Nanobody variants against UPF0237 protein BTN85_0078

Target, UPF0237 protein BTN85_0078: MTKGDIVVITVQGPDHPGIVASVTSILAEHNVNIEDISQTVDRDIFTMLLFADVEGSDTSFKNLKEKLKNEGEKQGVTVQLQYEEIFRQMHRV

Starting nanobody, numbered sequentially along the chain: QLQLVESGGGLVQAGGSMRLSCAASRNTLFYIVGWHRQAPGKQRELVAKILARRIDYADSVKGRFTISRDNTKNTVYLQMNSLKVEDTAVYYCAALDVITEDLYWGQGTQVTVSS

Structure prediction before any mutation:
Amino acid sequence: MTKGDIVVITVQGPDHPGIVASVTSILAEHNVNIEDISQTVDRDIFTMLLFADVEGSDTSFKNLKEKLKNEGEKQGVTVQLQYEEIFRQMHRV
Amino acid sequence: QLQLVESGGGLVQAGGSMRLSCAASRNTLFYIVGWHRQAPGKQRELVAKILARRIDYADSVKGRFTISRDNTKNTVYLQMNSLKVEDTAVYYCAALDVITEDLYWGQGTQVTVSS
Repeated sequence: MTKGDIVVITVQGPDHPGIVASVTSILAEHNVNIEDISQTVDRDIFTMLLFADVEGSDTSFKNLKEKLKNEGEKQGVTVQLQYEEIFRQMHRV
Repeated sequence: QLQLVESGGGLVQAGGSMRLSCAASRNTLFYIVGWHRQAPGKQRELVAKILARRIDYADSVKGRFTISRDNTKNTVYLQMNSLKVEDTAVYYCAALDVITEDLYWGQGTQVTVSS
């Protein structure tokens, strides 16, 4: 079933303490539940992919995307938000 | 630019097992990595795909094939068990960048299942 509101959040940039807390705090502020986190550090570059459920979100997708982008800029990393439908598109390959 | 190199193919008897490897030139965490196959005279079809820990399989291989990822080696694996003659194909690794939607393909590795 893909009626759920699952988003994919990508984070990449120079590793430093507080990146995960900053991103997850915004999600918690807007009642966005985290389903899965995968992360790695390679040559001082932090990389994280996060799945979250926005069904209970108190804000719009556009506003959440903008807040995450702005927080990324503040933290010196790139944060992007997309719907999970990108995962379904892989079948075209 | 992402480069993908498949390995591990060859000849195997029906009922046997084989593991394919897809080595990437860099971290694939932001990529949907998929295994596809093309049998002679057939269209290429998706076999399995992985994004982080989310996995999906074609019905024809479910229960027999397992996709996995080793981020420390930038490598995605396809473990193929209980192989059948109809699994004979060239197997390709593909990666779709979830940010840019750029698509990359490997050159393929032949799997031949003999009865």

All structures and binding outcomes described here were computed, not measured.

Design 1. R53S replaced a CDR2 arginine that formed a salt bridge with target D36. Predicted binding was improved, and this design became the current lead. The serine hydrogen-bonded to the same aspartate, suggesting that a short polar group could serve there without the cost of ordering a long, flexible side chain.

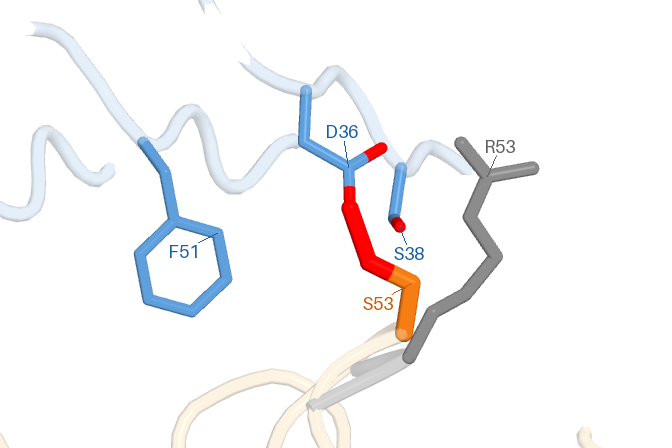
R53S beside target D36, S38 and F51, with the old side chain in gray, the new one in orange and target residues in blue. Dashes in these pictures mark polar contacts in a single prediction; some don't hold up in repeat predictions, and the text doesn't count them.

Design 2. F30L altered a CDR1 ring that lay across target strand residues T10, V11, Q12, T47, M48 and L49. Predicted binding was essentially unchanged, and the current lead was kept. Leucine retained these contacts except V11 and M48. Binder V98 gained a backbone hydrogen bond to target Q82, while binder L29 lost target L49. An aromatic ring appeared unnecessary here.

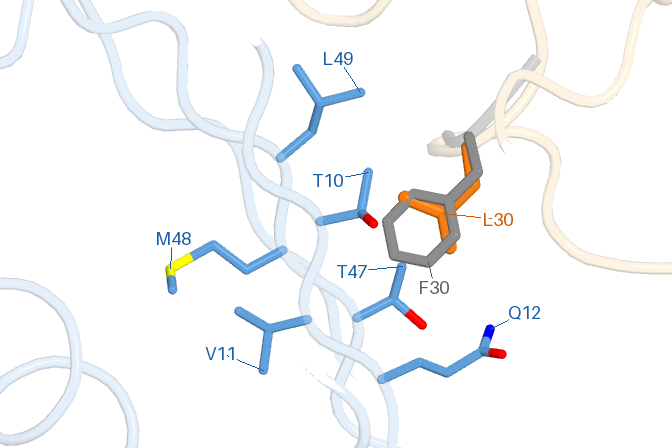
F30L with target T10, V11, Q12, T47, M48 and L49.

Design 3. R54W exchanged a CDR2 arginine that formed salt bridges with target E35 and E84 and rested against F51 and F87. The calculation showed no clear preference, so arginine stayed. Tryptophan contacted target M1, I6, F51, E84 and F87, and its broader nonpolar surface may have offset the lost charge pairing.

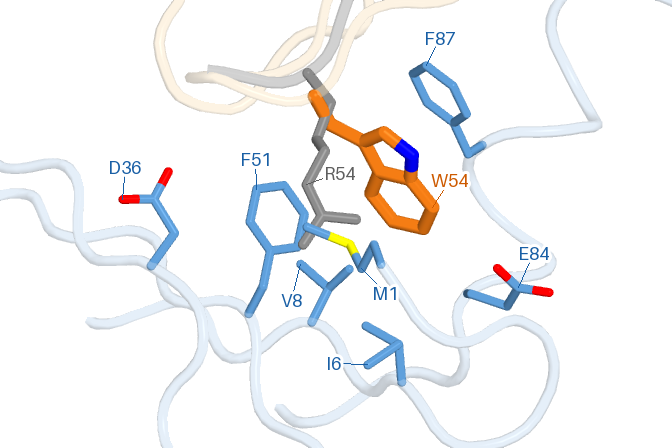
R54W with target M1, I6, F51, E84 and F87.

Design 4. L51V/I99Y changed a CDR2 leucine seated against target L49, F51 and F87, and a CDR3 isoleucine that grazed target T10, Q80 and Q82. The pair was strongly disfavored by the calculation and was dropped. No reliable complex was obtained. Valine may have underfilled the hydrophobic patch, or tyrosine crowded the strands, but the effects could not be separated.

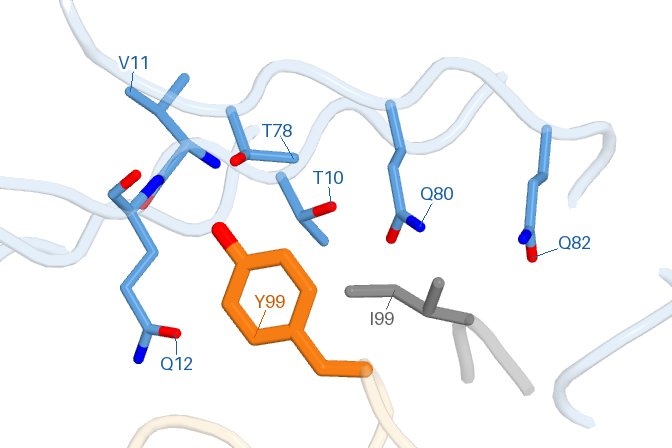
I99Y near target T10, Q12, Q80 and Q82.

Design 5. K49W/R54M removed two CDR2 charges. Binder K49 had hydrogen-bonded to target H91 and the F87 backbone while touching F87 and M90, and binder R54 had paired with target E35 and E84. The modelled interaction became weaker, and neither change was kept. Tryptophan touched only target F87 and methionine only F51, and binder D56 lost target F87. The missing polar bonds probably outweighed gains elsewhere, including a hydrogen bond from binder E101 to target Q89.

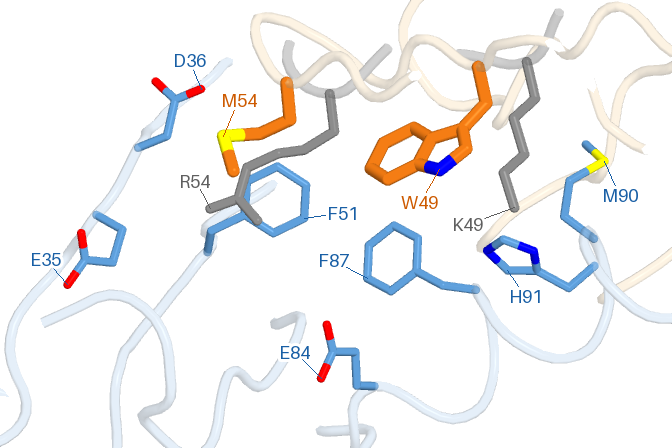
K49W/R54M with target E35, F51, E84, F87, M90 and H91.

Design 6. F30W/A95M enlarged the ring covering target T10 to Q12 and T47 to L49, along with a CDR3 alanine in marginal contact with target M90. Predicted binding was reduced, leaving the current lead in place. Tryptophan reached only target Q12 and T47, and methionine found no lasting partner. The larger ring seemed to fit the strand surface poorly, although methionine may have contributed.

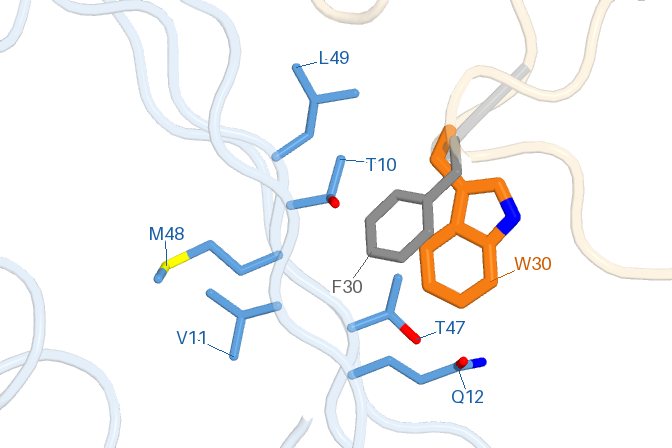
F30W against target T10 to Q12 and T47 to L49.

Design 7. L29I/S53R altered a CDR1 leucine lying on target S38, T47, M48 and L49, and put arginine back in place of the serine bonded to target D36. The calculation disfavored this design, and it was set aside. Isoleucine contacted target S38, Q39, T40 and T47 but missed M48 and L49, while arginine only brushed D36. The reversion probably explained some of the decline, given design 1, so the cost of L29I remained uncertain.

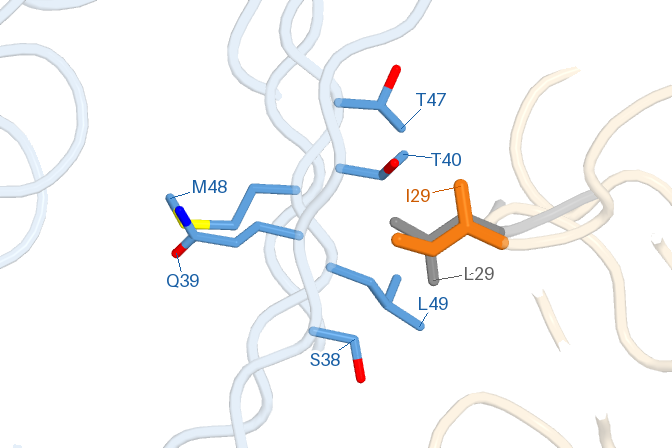
L29I with target S38 to T40 and T47 to L49.

Design 8. N27Y/I99Y placed tyrosines at two lightly engaged positions, one in CDR1 beside target T40 and the other in CDR3 beside target T10, Q80 and Q82. Predicted binding fell, and the changes were discarded. Binder Y27 lay against target D42 and binder Y99 against target Q80. These contacts did not explain the decline.

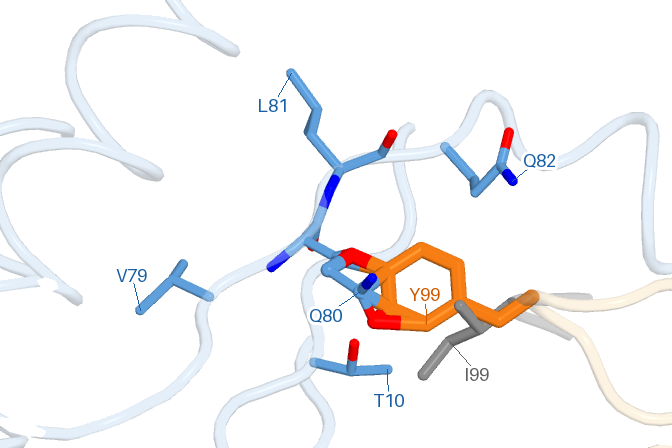
I99Y with target T10 and V79 to Q82.

Design 9. I32H changed a CDR1 isoleucine that sat against target I86 and F87 in a helix and M90 in the following loop. The modelled interaction weakened, so isoleucine was retained. Histidine kept target F87 and M90 but lost I86, and binder L29 parted from target S38, M48 and L49. A flat, more polar ring apparently suited this hydrophobic site less well and disturbed the rest of CDR1.

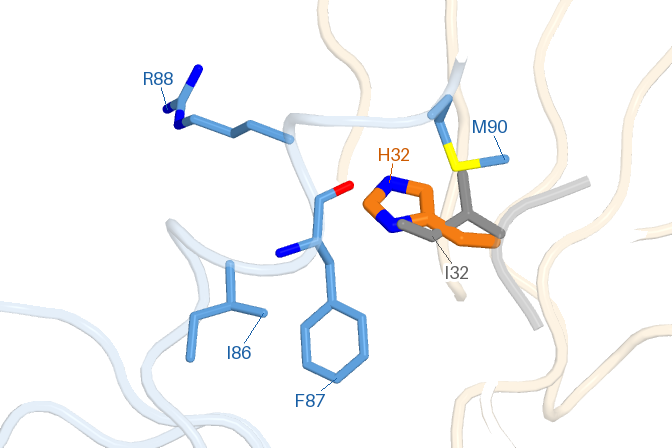
I32H beside target I86, F87, R88 and M90.

Design 10. R54Y/L96F replaced the arginine paired with target E35 and E84, and a CDR3 leucine touching target Q89. This combination was disfavored by the calculation and was not carried forward. Tyrosine kept target F51 and F87, phenylalanine kept Q89, and binder E101 lost target I86. Unlike tryptophan in design 3, tyrosine added no contacts to offset the lost salt bridges, a plausible cause, though L96F could also have mattered.

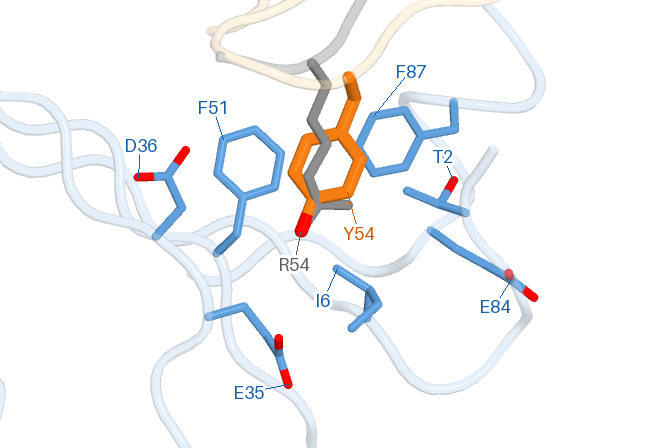
R54Y with target E35, D36, F51, E84 and F87.

Design 11. V98Q/I99D made two CDR3 residues polar: a valine against target I86 and the isoleucine skimming target T10, Q80 and Q82. Predicted binding was greatly reduced, and the current lead stood. The nanobody could not be placed with confidence. Stripping water from an amide and a carboxylate may have been too costly at this site.

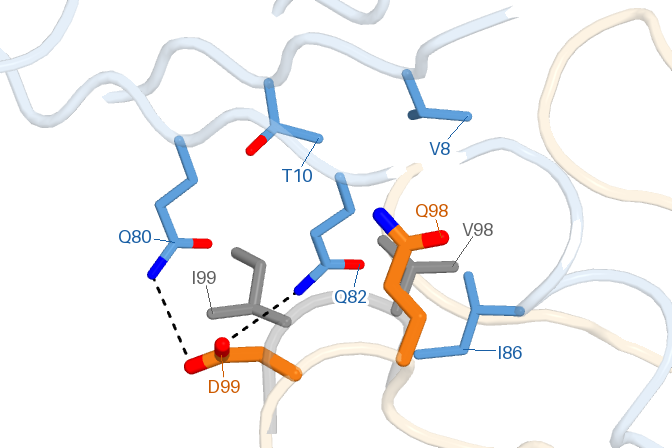
V98Q/I99D near target V8, T10, Q80, Q82 and I86.

Design 12. F30I/I99P changed the phenylalanine spanning target T10 to Q12 and T47 to L49, and the isoleucine loosely adjoining target T10, Q80 and Q82. The modelled interaction grew stronger, and both changes joined R53S in the current lead. Binder I30 contacted target T10, T47 and L49, and proline settled against target Q80. Binder V98 moved from target I86 to T10, while binder L29 lost target L49 and binder W105 lost target V93. Isoleucine may have fitted the strands more closely, or proline stiffened CDR3, but neither was tested alone.

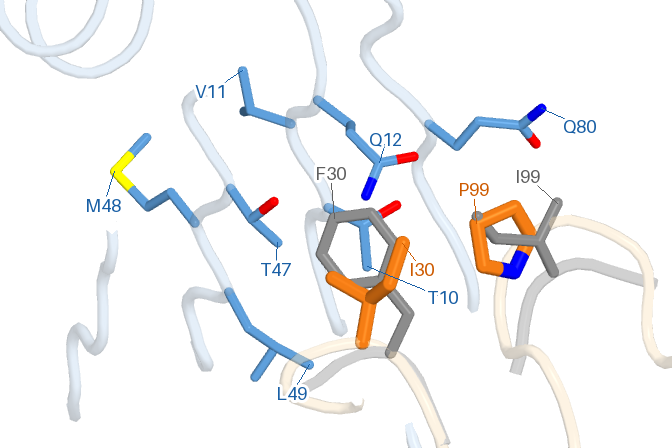
F30I/I99P with target T10, Q12, T47, L49 and Q80.

Design 13. N27K replaced an asparagine that now rested against target T40. The calculation strongly disfavored the change, and it was rejected. No dependable binding arrangement emerged, so contacts offered no explanation. The short, neutral asparagine may have supported the shape of CDR1 in a way that a longer side chain could not.

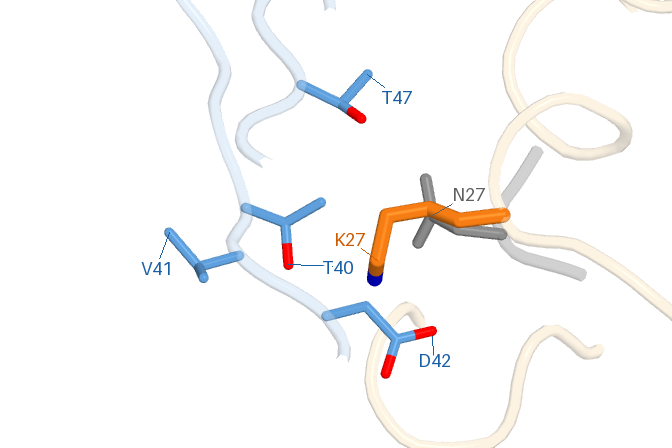
N27K overlaid on the earlier design's pose, near target T40, V41, D42 and T47.

Design 14. L29V/A52L shortened the leucine on target S38, Q39, T47 and M48, and enlarged a CDR2 alanine just within reach of target S38, L49 and F51. Predicted binding dropped sharply, and the pair was abandoned. The modelled complex was too uncertain to interpret. Lost reach at binder position 29 and crowding at position 52 were both possible causes.

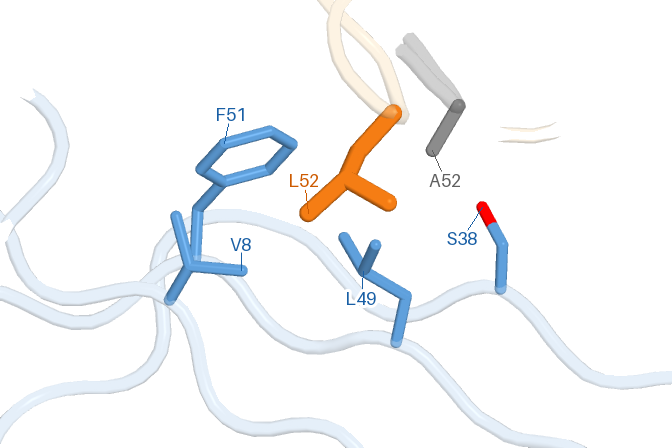
A52L overlaid on the earlier design's pose, near target V8, S38, L49 and F51.

Design 15. I32D/S53D put aspartates in place of the isoleucine against target I86 and F87 and the serine bonded to target D36. The modelled interaction became much weaker, and the current lead was retained. No trustworthy placement was found. One carboxylate would presumably have faced a hydrophobic surface and the other a like charge, and either could have been costly.

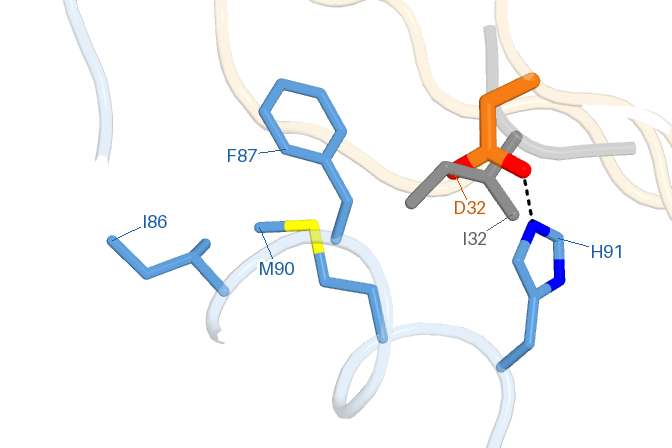
I32D with target I86, F87, M90 and H91.

Design 16. N27L/L29H changed the asparagine on target T40 and the leucine on target S38, Q39, T47 and M48. Predicted binding was reduced by a large margin, and neither change was adopted. Binder L27 had no stable contact, and binder I30 lost target T10. Histidine, however, kept the leucine's contacts, added target T40 and hydrogen-bonded to the backbone of S38 and T47. The contacts thus explained little, although design 13 suggested that losing binder N27 could have mattered.

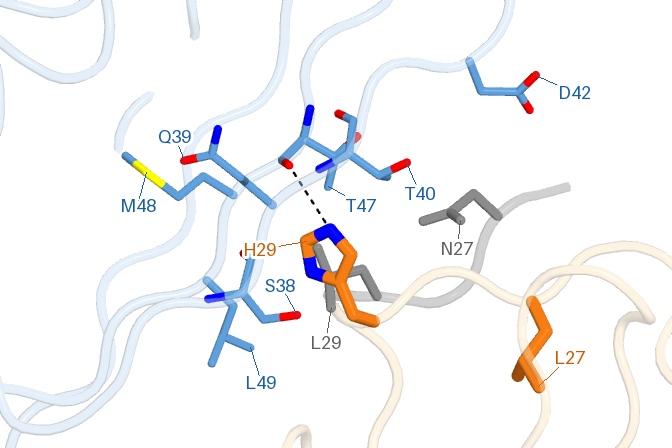
N27L/L29H with target S38, Q39, T40, D42, T47 and M48.

Design 17. R26K/N27R altered a CDR1 arginine with no persistent target contact and the adjacent asparagine touching target T40. The design was heavily disfavored by the calculation and went no further. Its position on the target was unresolved. The result resembled N27K, pointing to a long, positive residue at binder position 27 as the likelier cause, without excluding R26K.

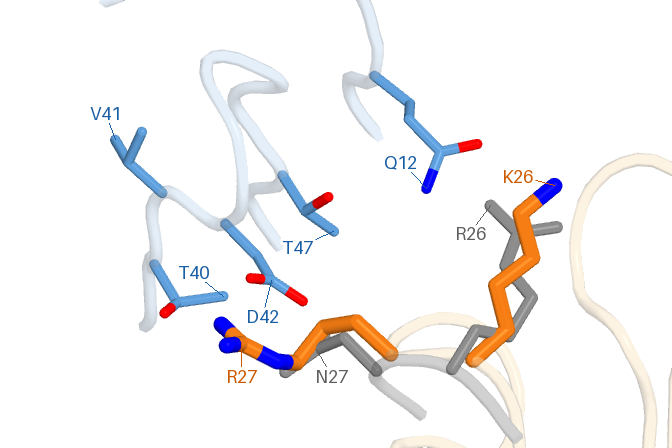
R26K/N27R overlaid on the earlier design's pose, near target Q12, T40, D42 and T47.

Design 18. A52G/L96Q trimmed the alanine bordering target S38, L49 and F51, and replaced a leucine that now lay against target M90. The calculation favored this design, which became the current lead. Glutamine kept target M90 and hydrogen-bonded to the H91 backbone, while glycine only grazed target L49. Binder I32 gained packing and a backbone hydrogen bond with target H91, and binder L29 regained target L49. Firmer anchoring of the target loop or extra room in CDR2 could have accounted for the gain.

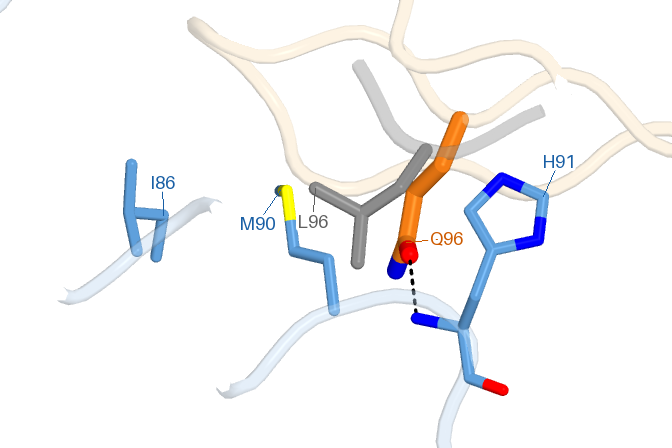
L96Q beside target I86, M90 and H91.

Design 19. G34Q/K49I changed a CDR1 glycine in slight contact with target H91, and the lysine that lay on target F87 and hydrogen-bonded to the backbone of F87, R88 and M90. The modelled interaction was far weaker, and the changes were not kept. The nanobody shifted, leaving isoleucine against target R88 and glutamine scarcely reaching M90, while binder I32 and H36 lost their hydrogen bonds to target H91. Isoleucine's side chain cannot donate hydrogen bonds to backbone carbonyls, which probably mattered, but added bulk at binder position 34 may also have displaced the loop.

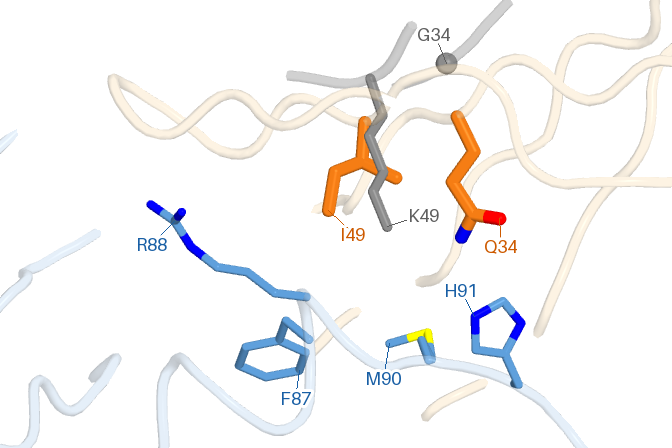
G34Q/K49I with target F87, R88, M90 and H91.

Design 18, carrying F30I/A52G/R53S/L96Q/I99P, ranked highest overall. Its predicted binding was far better than that of the starting nanobody, and its interface was modelled with confidence.

Final sequence: QLQLVESGGGLVQAGGSMRLSCAASRNTLIYIVGWHRQAPGKQRELVAKILGSRIDYADSVKGRFTISRDNTKNTVYLQMNSLKVEDTAVYYCAAQDVPTEDLYWGQGTQVTVSS

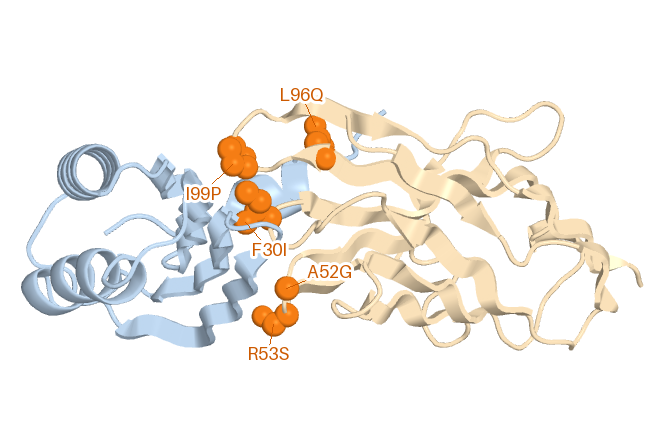
The final complex, with the target in pale blue, the nanobody in pale orange and side chains that differ from the start as orange spheres.

On the target's strands, the predictions favored medium-sized aliphatic side chains: binder L29 and I30 around target T47 and L49, binder L51 against target L49, F51 and the helix residue F87, and binder V98 and P99 at target T10 and Q80. The helix end and loop from target F87 to H91 were best matched by a nonpolar binder I32 together with hydrogen-bonding side chains at binder H36, K49 and Q96. At the acidic patch of target E35, D36 and E84, the calculation preferred serine to arginine at binder position 53, and accepted either a salt-bridging arginine or a broadly packing tryptophan at position 54.

The predictions argued most directly against lysine in place of binder N27 and histidine in place of binder I32. Paired changes gave less specific grounds for avoiding other replacements of binder N27, L29, K49 or L51, tryptophan at position 30, bulk at positions 34 and 52, tyrosine at position 99, and acidic residues at positions 32, 53 and 99.